Student: What is the target, and where would a binder sit on it?

Tutor: It is a carrier domain-containing protein from Actinomycetes, possibly just one domain of it. The site is a largely helical surface with adjoining loops, mixing hydrophobic, small polar and acidic side chains.

Student: Here is the target sequence: MSMGSPRSLASETINRFLVRAGKNTDVTPETSLYAEGLGLDSLETAELSSMLEDDLTRDPFSEGIMAATIGEILDFYSAEEPASA

And this is the starting design, a 92-residue minibinder: NEEREERIERFLESLESLEDVPEDDPDLRELVEKLKKLKEKVEKGELDEEEIREILKEIWREALDVAQGNDKEAFRYFKGIFKKMREAEEEQ

Modelled complex:
Amino acid sequence: MSMGSPRSLASETINRFLVRAGKNTDVTPETSLYAEGLGLDSLETAELSSMLEDDLTRDPFSEGIMAATIGEILDFYSAEEPASA
Amino acid sequence: NEEREERIERFLESLESLEDVPEDDPDLRELVEKLKKLKEKVEKGELDEEEIREILKEIWREALDVAQGNDKEAFRYFKGIFKKMREAEEEQ
């Protein structure tokens, strides 16, 4: 069963990036992108930014939102449509 | 090995468009000048792949800071260069 939501699609994109970059794919929303967790350098971050833009049209880094964890990336896509009344 | 050398050649090809950068964006101009200096050193064989990667990390971090500082067009320019480099690696 497919979710098809932007958050779910972003999670799939992140997983493909982690596999391609040779990183640990056993991550949670609390996993840090940087030295405390995945240890992404700036080139790896740029690659992740590019993959997210390719798959989802936009990404947090290009909008000046410097996500520090997996969950912060996913939250960017979850906040895309506010649930206001 | 040969894959590493091909990545360097494709990187150099992606930098050929640096001459088209508008001069009236000082953040973009500073980053482009750093890339031009890197390109010259690589063409002269002065850097190995590890040294190139370290310089690129520094330049890319600065591009991310430019995006955070609200010069998103400069960041998109550098992201476009990265995309060309990635595409060249995938063409193998």

What kind of evidence do we have?

Tutor: Structures and outcomes alike are computed, with no experiment behind them. Each trial edits the best binder so far, the working design, and is compared with it. The starting design has no reliable placement on the target.

Student: What does Phe75Gln do in the first trial?

Tutor: It is disfavored by the calculation. An aromatic ring on the binder's fourth helix becomes a polar amide, but neither version docks convincingly, so contacts cannot explain the result.

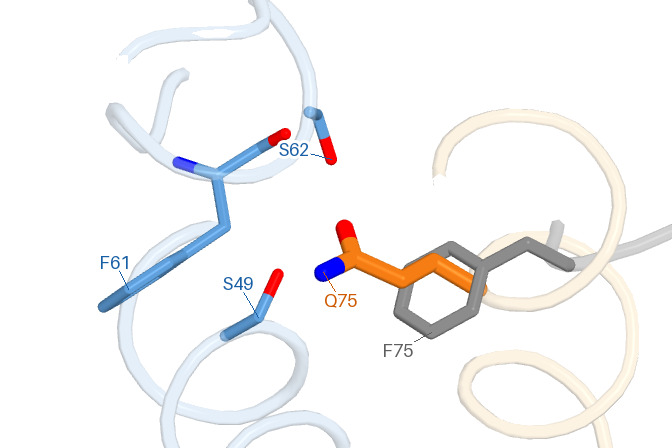
Phe75Gln is shown near target Ser49, Phe61 and Ser62, with the old side chain gray, the new one orange and target residues blue. These views use one predicted model apiece and draw its polar contacts as dashes; a bond that most other predictions lack is treated as absent in the text.

Student: And Lys79Tyr, a turn along that helix?

Tutor: It comes out behind in the prediction. Trading a positive charge for an aromatic ring leaves the placement uncertain, and the starting design stays.

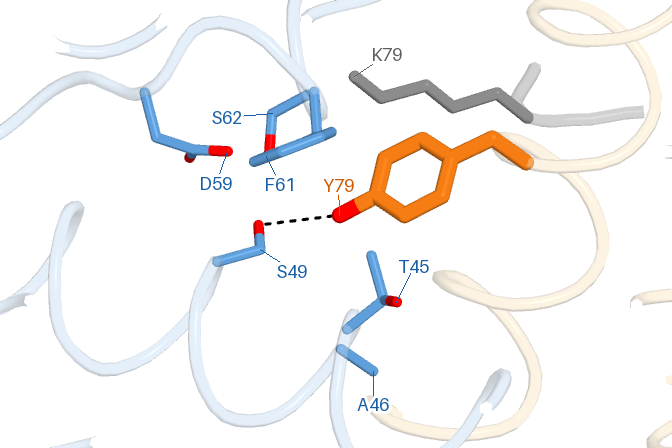
Lys79Tyr is shown with target Ala46, Ser49, Asp59 and Phe61.

Student: What about Lys83Val?

Tutor: The modelled interface improves greatly, and this becomes the working design. The binder now has a well-defined pose, with Val83 on helix 4 resting against target Ala46. A compact hydrophobic group probably suits that small nonpolar spot better than a long, charged lysine.

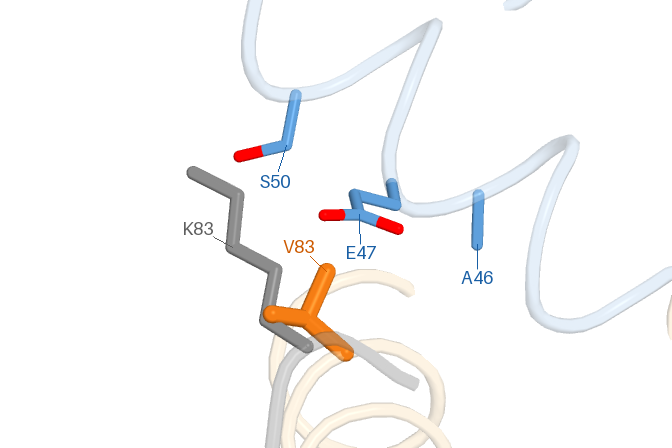
Lys83Val appears beside target Ala46, Glu47 and Ser50.

Student: How does Met85Arg + Glu90Lys fare?

Tutor: It is predicted to be severely damaging. Beforehand, binder Met85 touches target Leu43, and binder Glu90 lies near the like-charged target Glu47. Reversing that charge looks attractive, yet the defined pose is lost. Placing arginine against a leucine may be the cost, though the trial does not separate the edits.

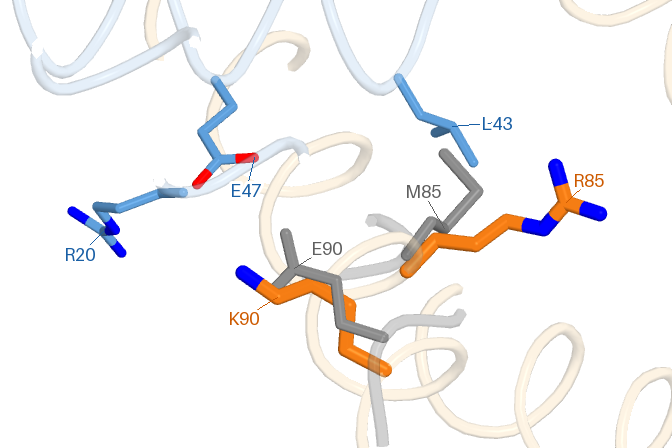
Met85Arg + Glu90Lys is shown with target Arg20, Leu43 and Glu47.

Student: And Phe75Leu + Arg86Leu?

Tutor: That pair falls far behind in the prediction. In the working design, Phe75 lies against target Phe61 and Ser62, while Arg86 touches target Leu43 and forms salt bridges with target Glu44 and Glu47. The leucines supply neither ring nor charge, and the binder no longer docks reliably. Either loss could be responsible.

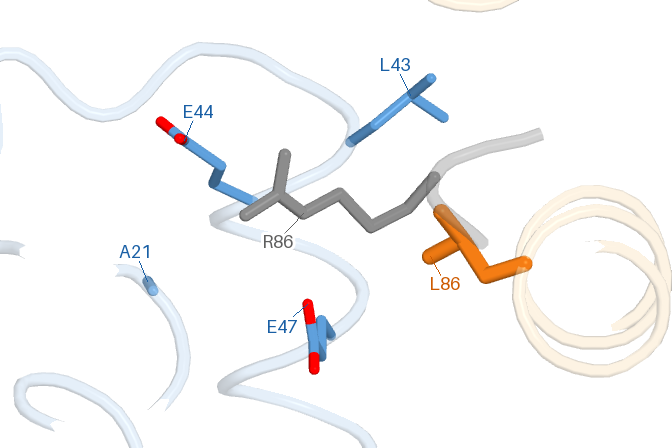
Arg86Leu is drawn with target Ala21, Leu43, Glu44 and Glu47.

Student: What happens with Leu64Tyr, on helix 3?

Tutor: It is predicted to weaken binding. Tyrosine meets target Phe61 and Met66, just as leucine does. Since the partners are unchanged, a poorer fit for the bulkier, more polar ring is only an inference.

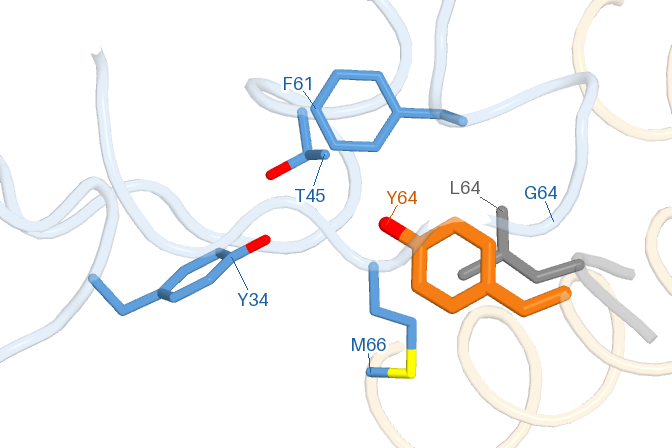
Leu64Tyr appears with target Tyr34, Phe61 and Met66.

Student: What about Leu64Phe + Met85Leu?

Tutor: The modelled interface deteriorates. Binder Phe64 still meets target Phe61 and Met66, binder Leu85 still meets target Leu43, and binder Lys79 gains contact with target Ala46. Those contacts do not explain the decline, but keeping both positions hydrophobic is evidently not enough.

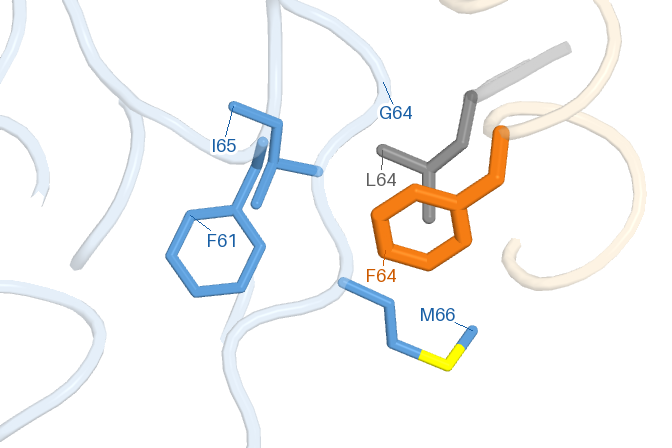
Leu64Phe is shown with target Phe61, Gly64, Ile65 and Met66.

Student: How does Arg76Ile turn out?

Tutor: The calculation strongly disfavors it. Arg76, on binder helix 4, forms a salt bridge with target Glu53. Isoleucine cannot, and the pose becomes uncertain, suggesting that this working design depends on that charge pair.

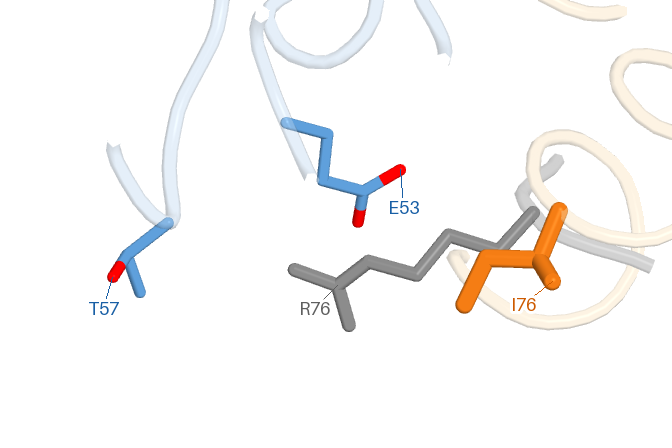
Arg76Ile is drawn near target Glu53 and Thr57.

Student: And Leu64His?

Tutor: It is predicted to be damaging. Histidine keeps leucine's partners, target Phe61 and Met66, and also reaches target Gly64 and Ile65. Wider contact need not be better contact: a polar ring may match this hydrophobic patch poorly.

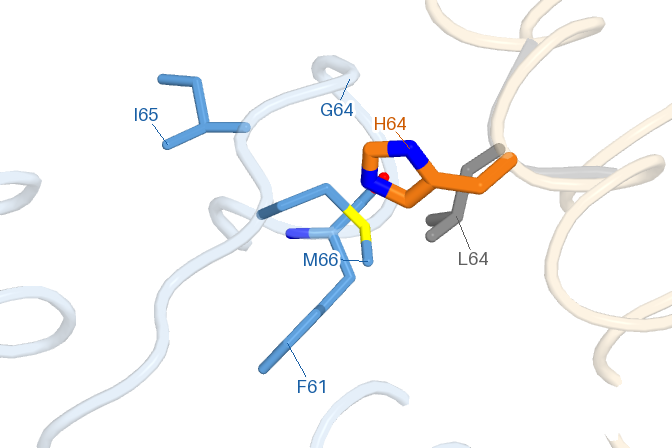
Leu64His appears with target Phe61, Gly64, Ile65 and Met66.

Student: What does Leu64Val + Lys79Arg do?

Tutor: It is predicted to strengthen binding, and both edits join Val83 in the working design. Binder Val64 retains target Phe61 and Met66 and adds target Gly64. Nearby, binder Trp60 now meets target Phe61 and Met66, and binder Arg61 meets that methionine too, perhaps because the smaller valine lets helix 3 settle closer.

Like the lysine, binder Arg79 forms salt bridges with target Glu53 and Asp59, hydrogen bonds to target Ser49 and touches target Ser50. It gains target Ala46 but gives up a hydrogen bond to target Ser62. Neither edit can take the credit alone.

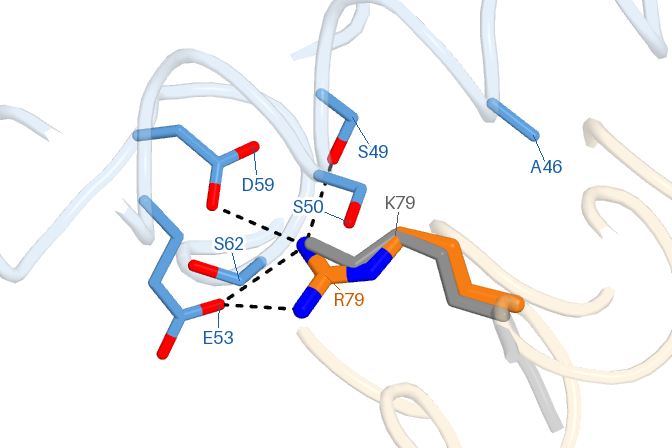
Lys79Arg is shown among target Ala46, Ser49, Ser50, Glu53, Asp59 and Ser62.

Student: How about Lys57Phe + Glu90Leu?

Tutor: The pair is predicted to be tolerated, without a gain, so it is not kept. Lys57 on binder helix 3 only grazes target Ser42, whereas phenylalanine lies against target Tyr34, Ser42 and Met66. Binder Leu90 removes a like charge near target Glu47, and binder Trp60 picks up target Ser49. These apparent benefits do not show in the outcome.

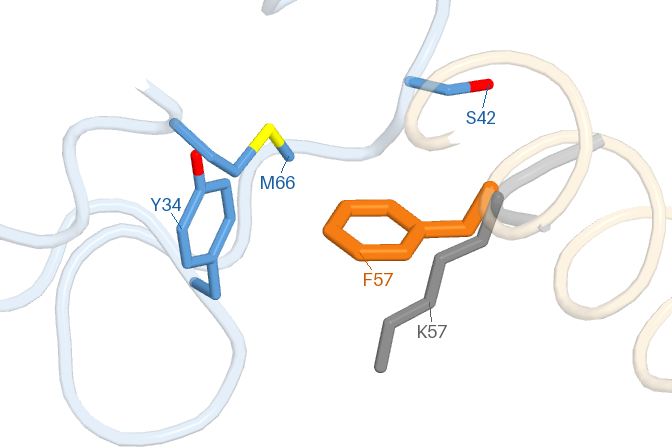
Lys57Phe is drawn with target Tyr34, Ser42 and Met66.

Student: And Asp65Glu?

Tutor: The prediction is essentially unchanged, and the working design stays. Neither acid at this helix 3 position holds a lasting target contact, although binder Trp60 again reaches target Ser49.

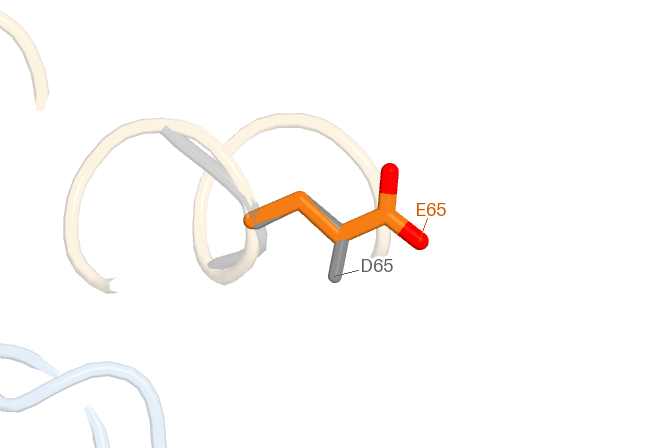
Asp65Glu is shown with no target residue close enough to draw.

Student: What comes of Phe11Tyr + Asp27Asn?

Tutor: The calculation disfavors it. Tyr11 on binder helix 1 reaches target Leu43, where phenylalanine has no stable contact, and binder Trp60 adds target Ser49. Position 27, on helix 2, stays off the interface. The contacts leave this setback unexplained.

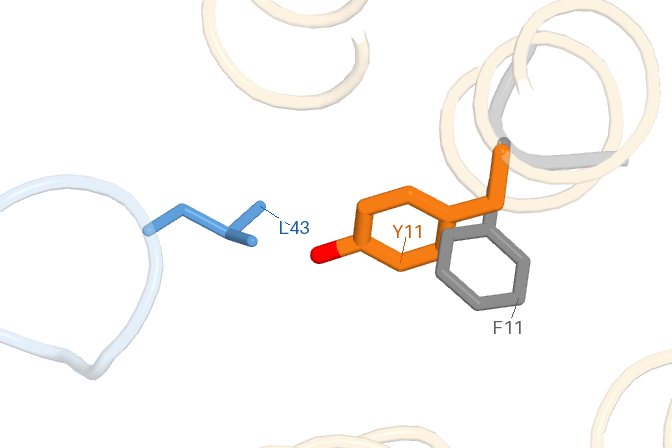
Phe11Tyr appears beside target Leu43.

Student: Does Glu50Lys change anything?

Tutor: It comes out level in the prediction and is not adopted. This helix 3 position engages the target with neither side chain, which probably explains why reversing its charge matters so little.

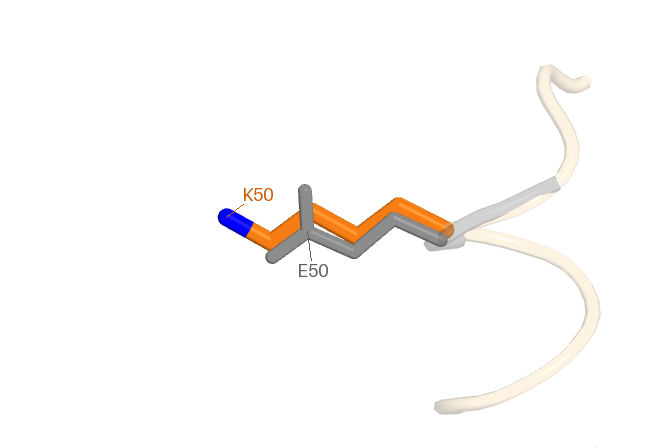
Glu50Lys is shown without any nearby target residue.

Student: What does Arg76Ile do in the present working design?

Tutor: Here it is predicted to be tolerated, though with no advantage, so arginine stays. The salt bridge to target Glu53 gives way to a glancing touch, and binder Lys72 shifts its packing from target Glu63 to Ser62. The same edit is very damaging in the prediction before Leu64Val + Lys79Arg, so that pair plausibly secures the interface enough to make this bridge dispensable.

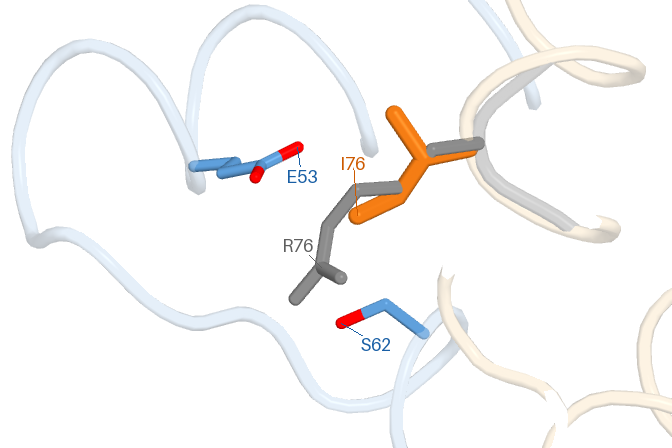
Arg76Ile is drawn with target Glu53 and Ser62.

Student: And Glu90Leu on its own?

Tutor: The modelled interface is no better or worse, and the edit is left out. Leucine removes the negative charge near target Glu47 but finds no steady partner. Any repulsion at this end of helix 4 seems to cost little.

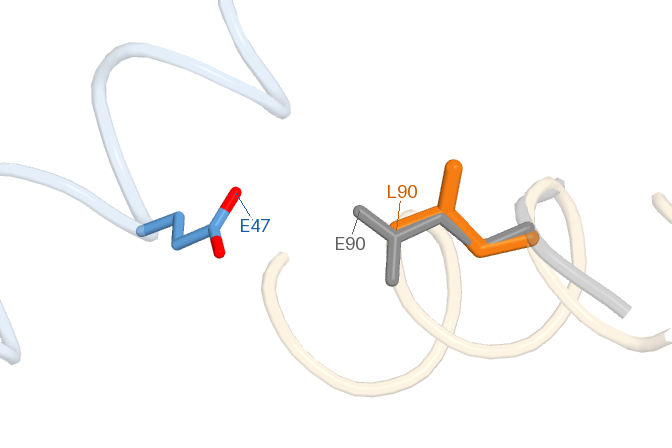
Glu90Leu appears near target Glu47.

Student: What about Ala67Gly + Lys72Leu?

Tutor: The modelled interface deteriorates sharply. Binder Ala67 sits against target Ser62, while glycine only brushes target Ser62, Glu63 and Gly64. Binder Lys72 forms a salt bridge with target Glu63, while leucine touches target Ser62 instead. Binder Trp60 gains target Ser49, to no avail. Glycine may loosen helix 3, the lost charge pair may matter, or both.

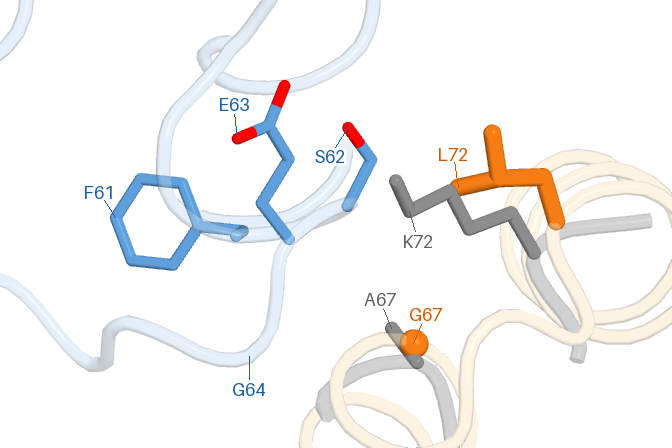
Ala67Gly + Lys72Leu is shown with target Phe61, Ser62, Glu63 and Gly64.

Student: How does Lys57Phe + Arg61Ile fare?

Tutor: It is neutral in the calculation and is not carried forward. Binder Phe57 again covers target Tyr34, Ser42 and Met66, and binder Trp60 adds target Ser49. Binder Ile61 touches target Met66 as arginine does. Extra hydrophobic surface here appears to add little.

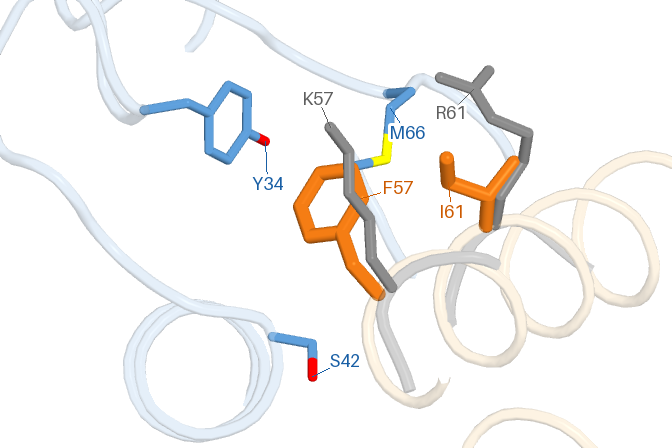
Lys57Phe + Arg61Ile is drawn with target Tyr34, Ser42 and Met66.

Student: And Leu28Ile + Gln68Arg?

Tutor: That combination is predicted to weaken binding. Binder position 28, on helix 2, has no lasting target contact either way, and binder Arg68 meets target Gly64 just as glutamine does. The contacts offer no explanation, and either edit could be at fault.

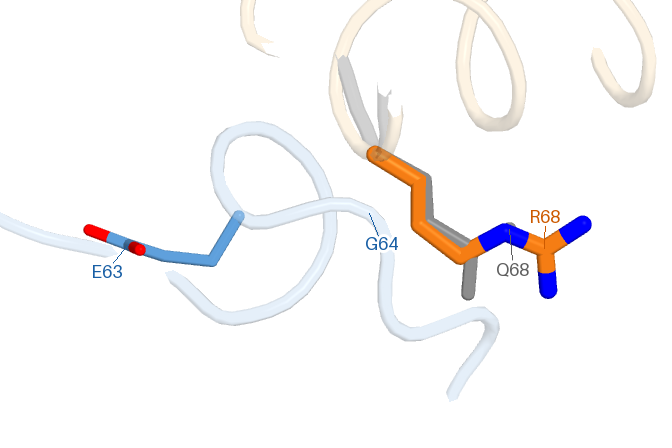
Gln68Arg appears beside target Glu63 and Gly64.

Student: Which design is best overall?

Tutor: The one carrying Leu64Val + Lys79Arg + Lys83Val, which comes out far ahead of the start and has a confidently predicted interface. Its sequence is: NEEREERIERFLESLESLEDVPEDDPDLRELVEKLKKLKEKVEKGELDEEEIREILKEIWREAVDVAQGNDKEAFRYFRGIFVKMREAEEEQ

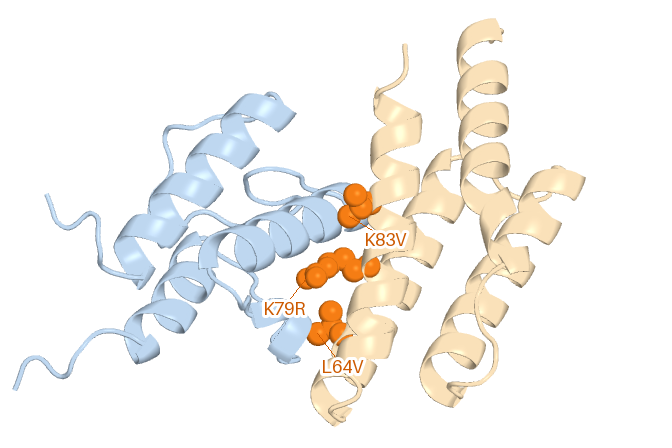
The final complex shows the target in pale blue and the binder in pale orange, with side chains that differ from the start as orange spheres.

Student: So what does this target want from a binder?

Tutor: The predictions favor a hydrophobic face on helices 3 and 4, bordered by positive charges. Compact Val83 against target Ala46 is the clearest single gain. Binder Trp60 and Val64 cover target Phe61 and Met66, binder Ala67 and Phe75 meet target Ser62, and binder Phe82 and Met85 cover target Leu43. Around them, binder Lys72 pairs with target Glu63, Arg79 with target Glu53 and Asp59, and Arg86 with target Glu44 and Glu47. The need for binder Arg76 depends on the rest of the interface.

The calculation disfavors rings at binder position 64 and, in the starting design, Gln75 or Tyr79. It strongly disfavors the paired edits at 75 and 86, 67 and 72, and 85 and 90, each of which alters both packing and charge. Added contacts at the margins bring no predicted gain, so the preference is for well-fitting central side chains with their flanking salt bridges preserved.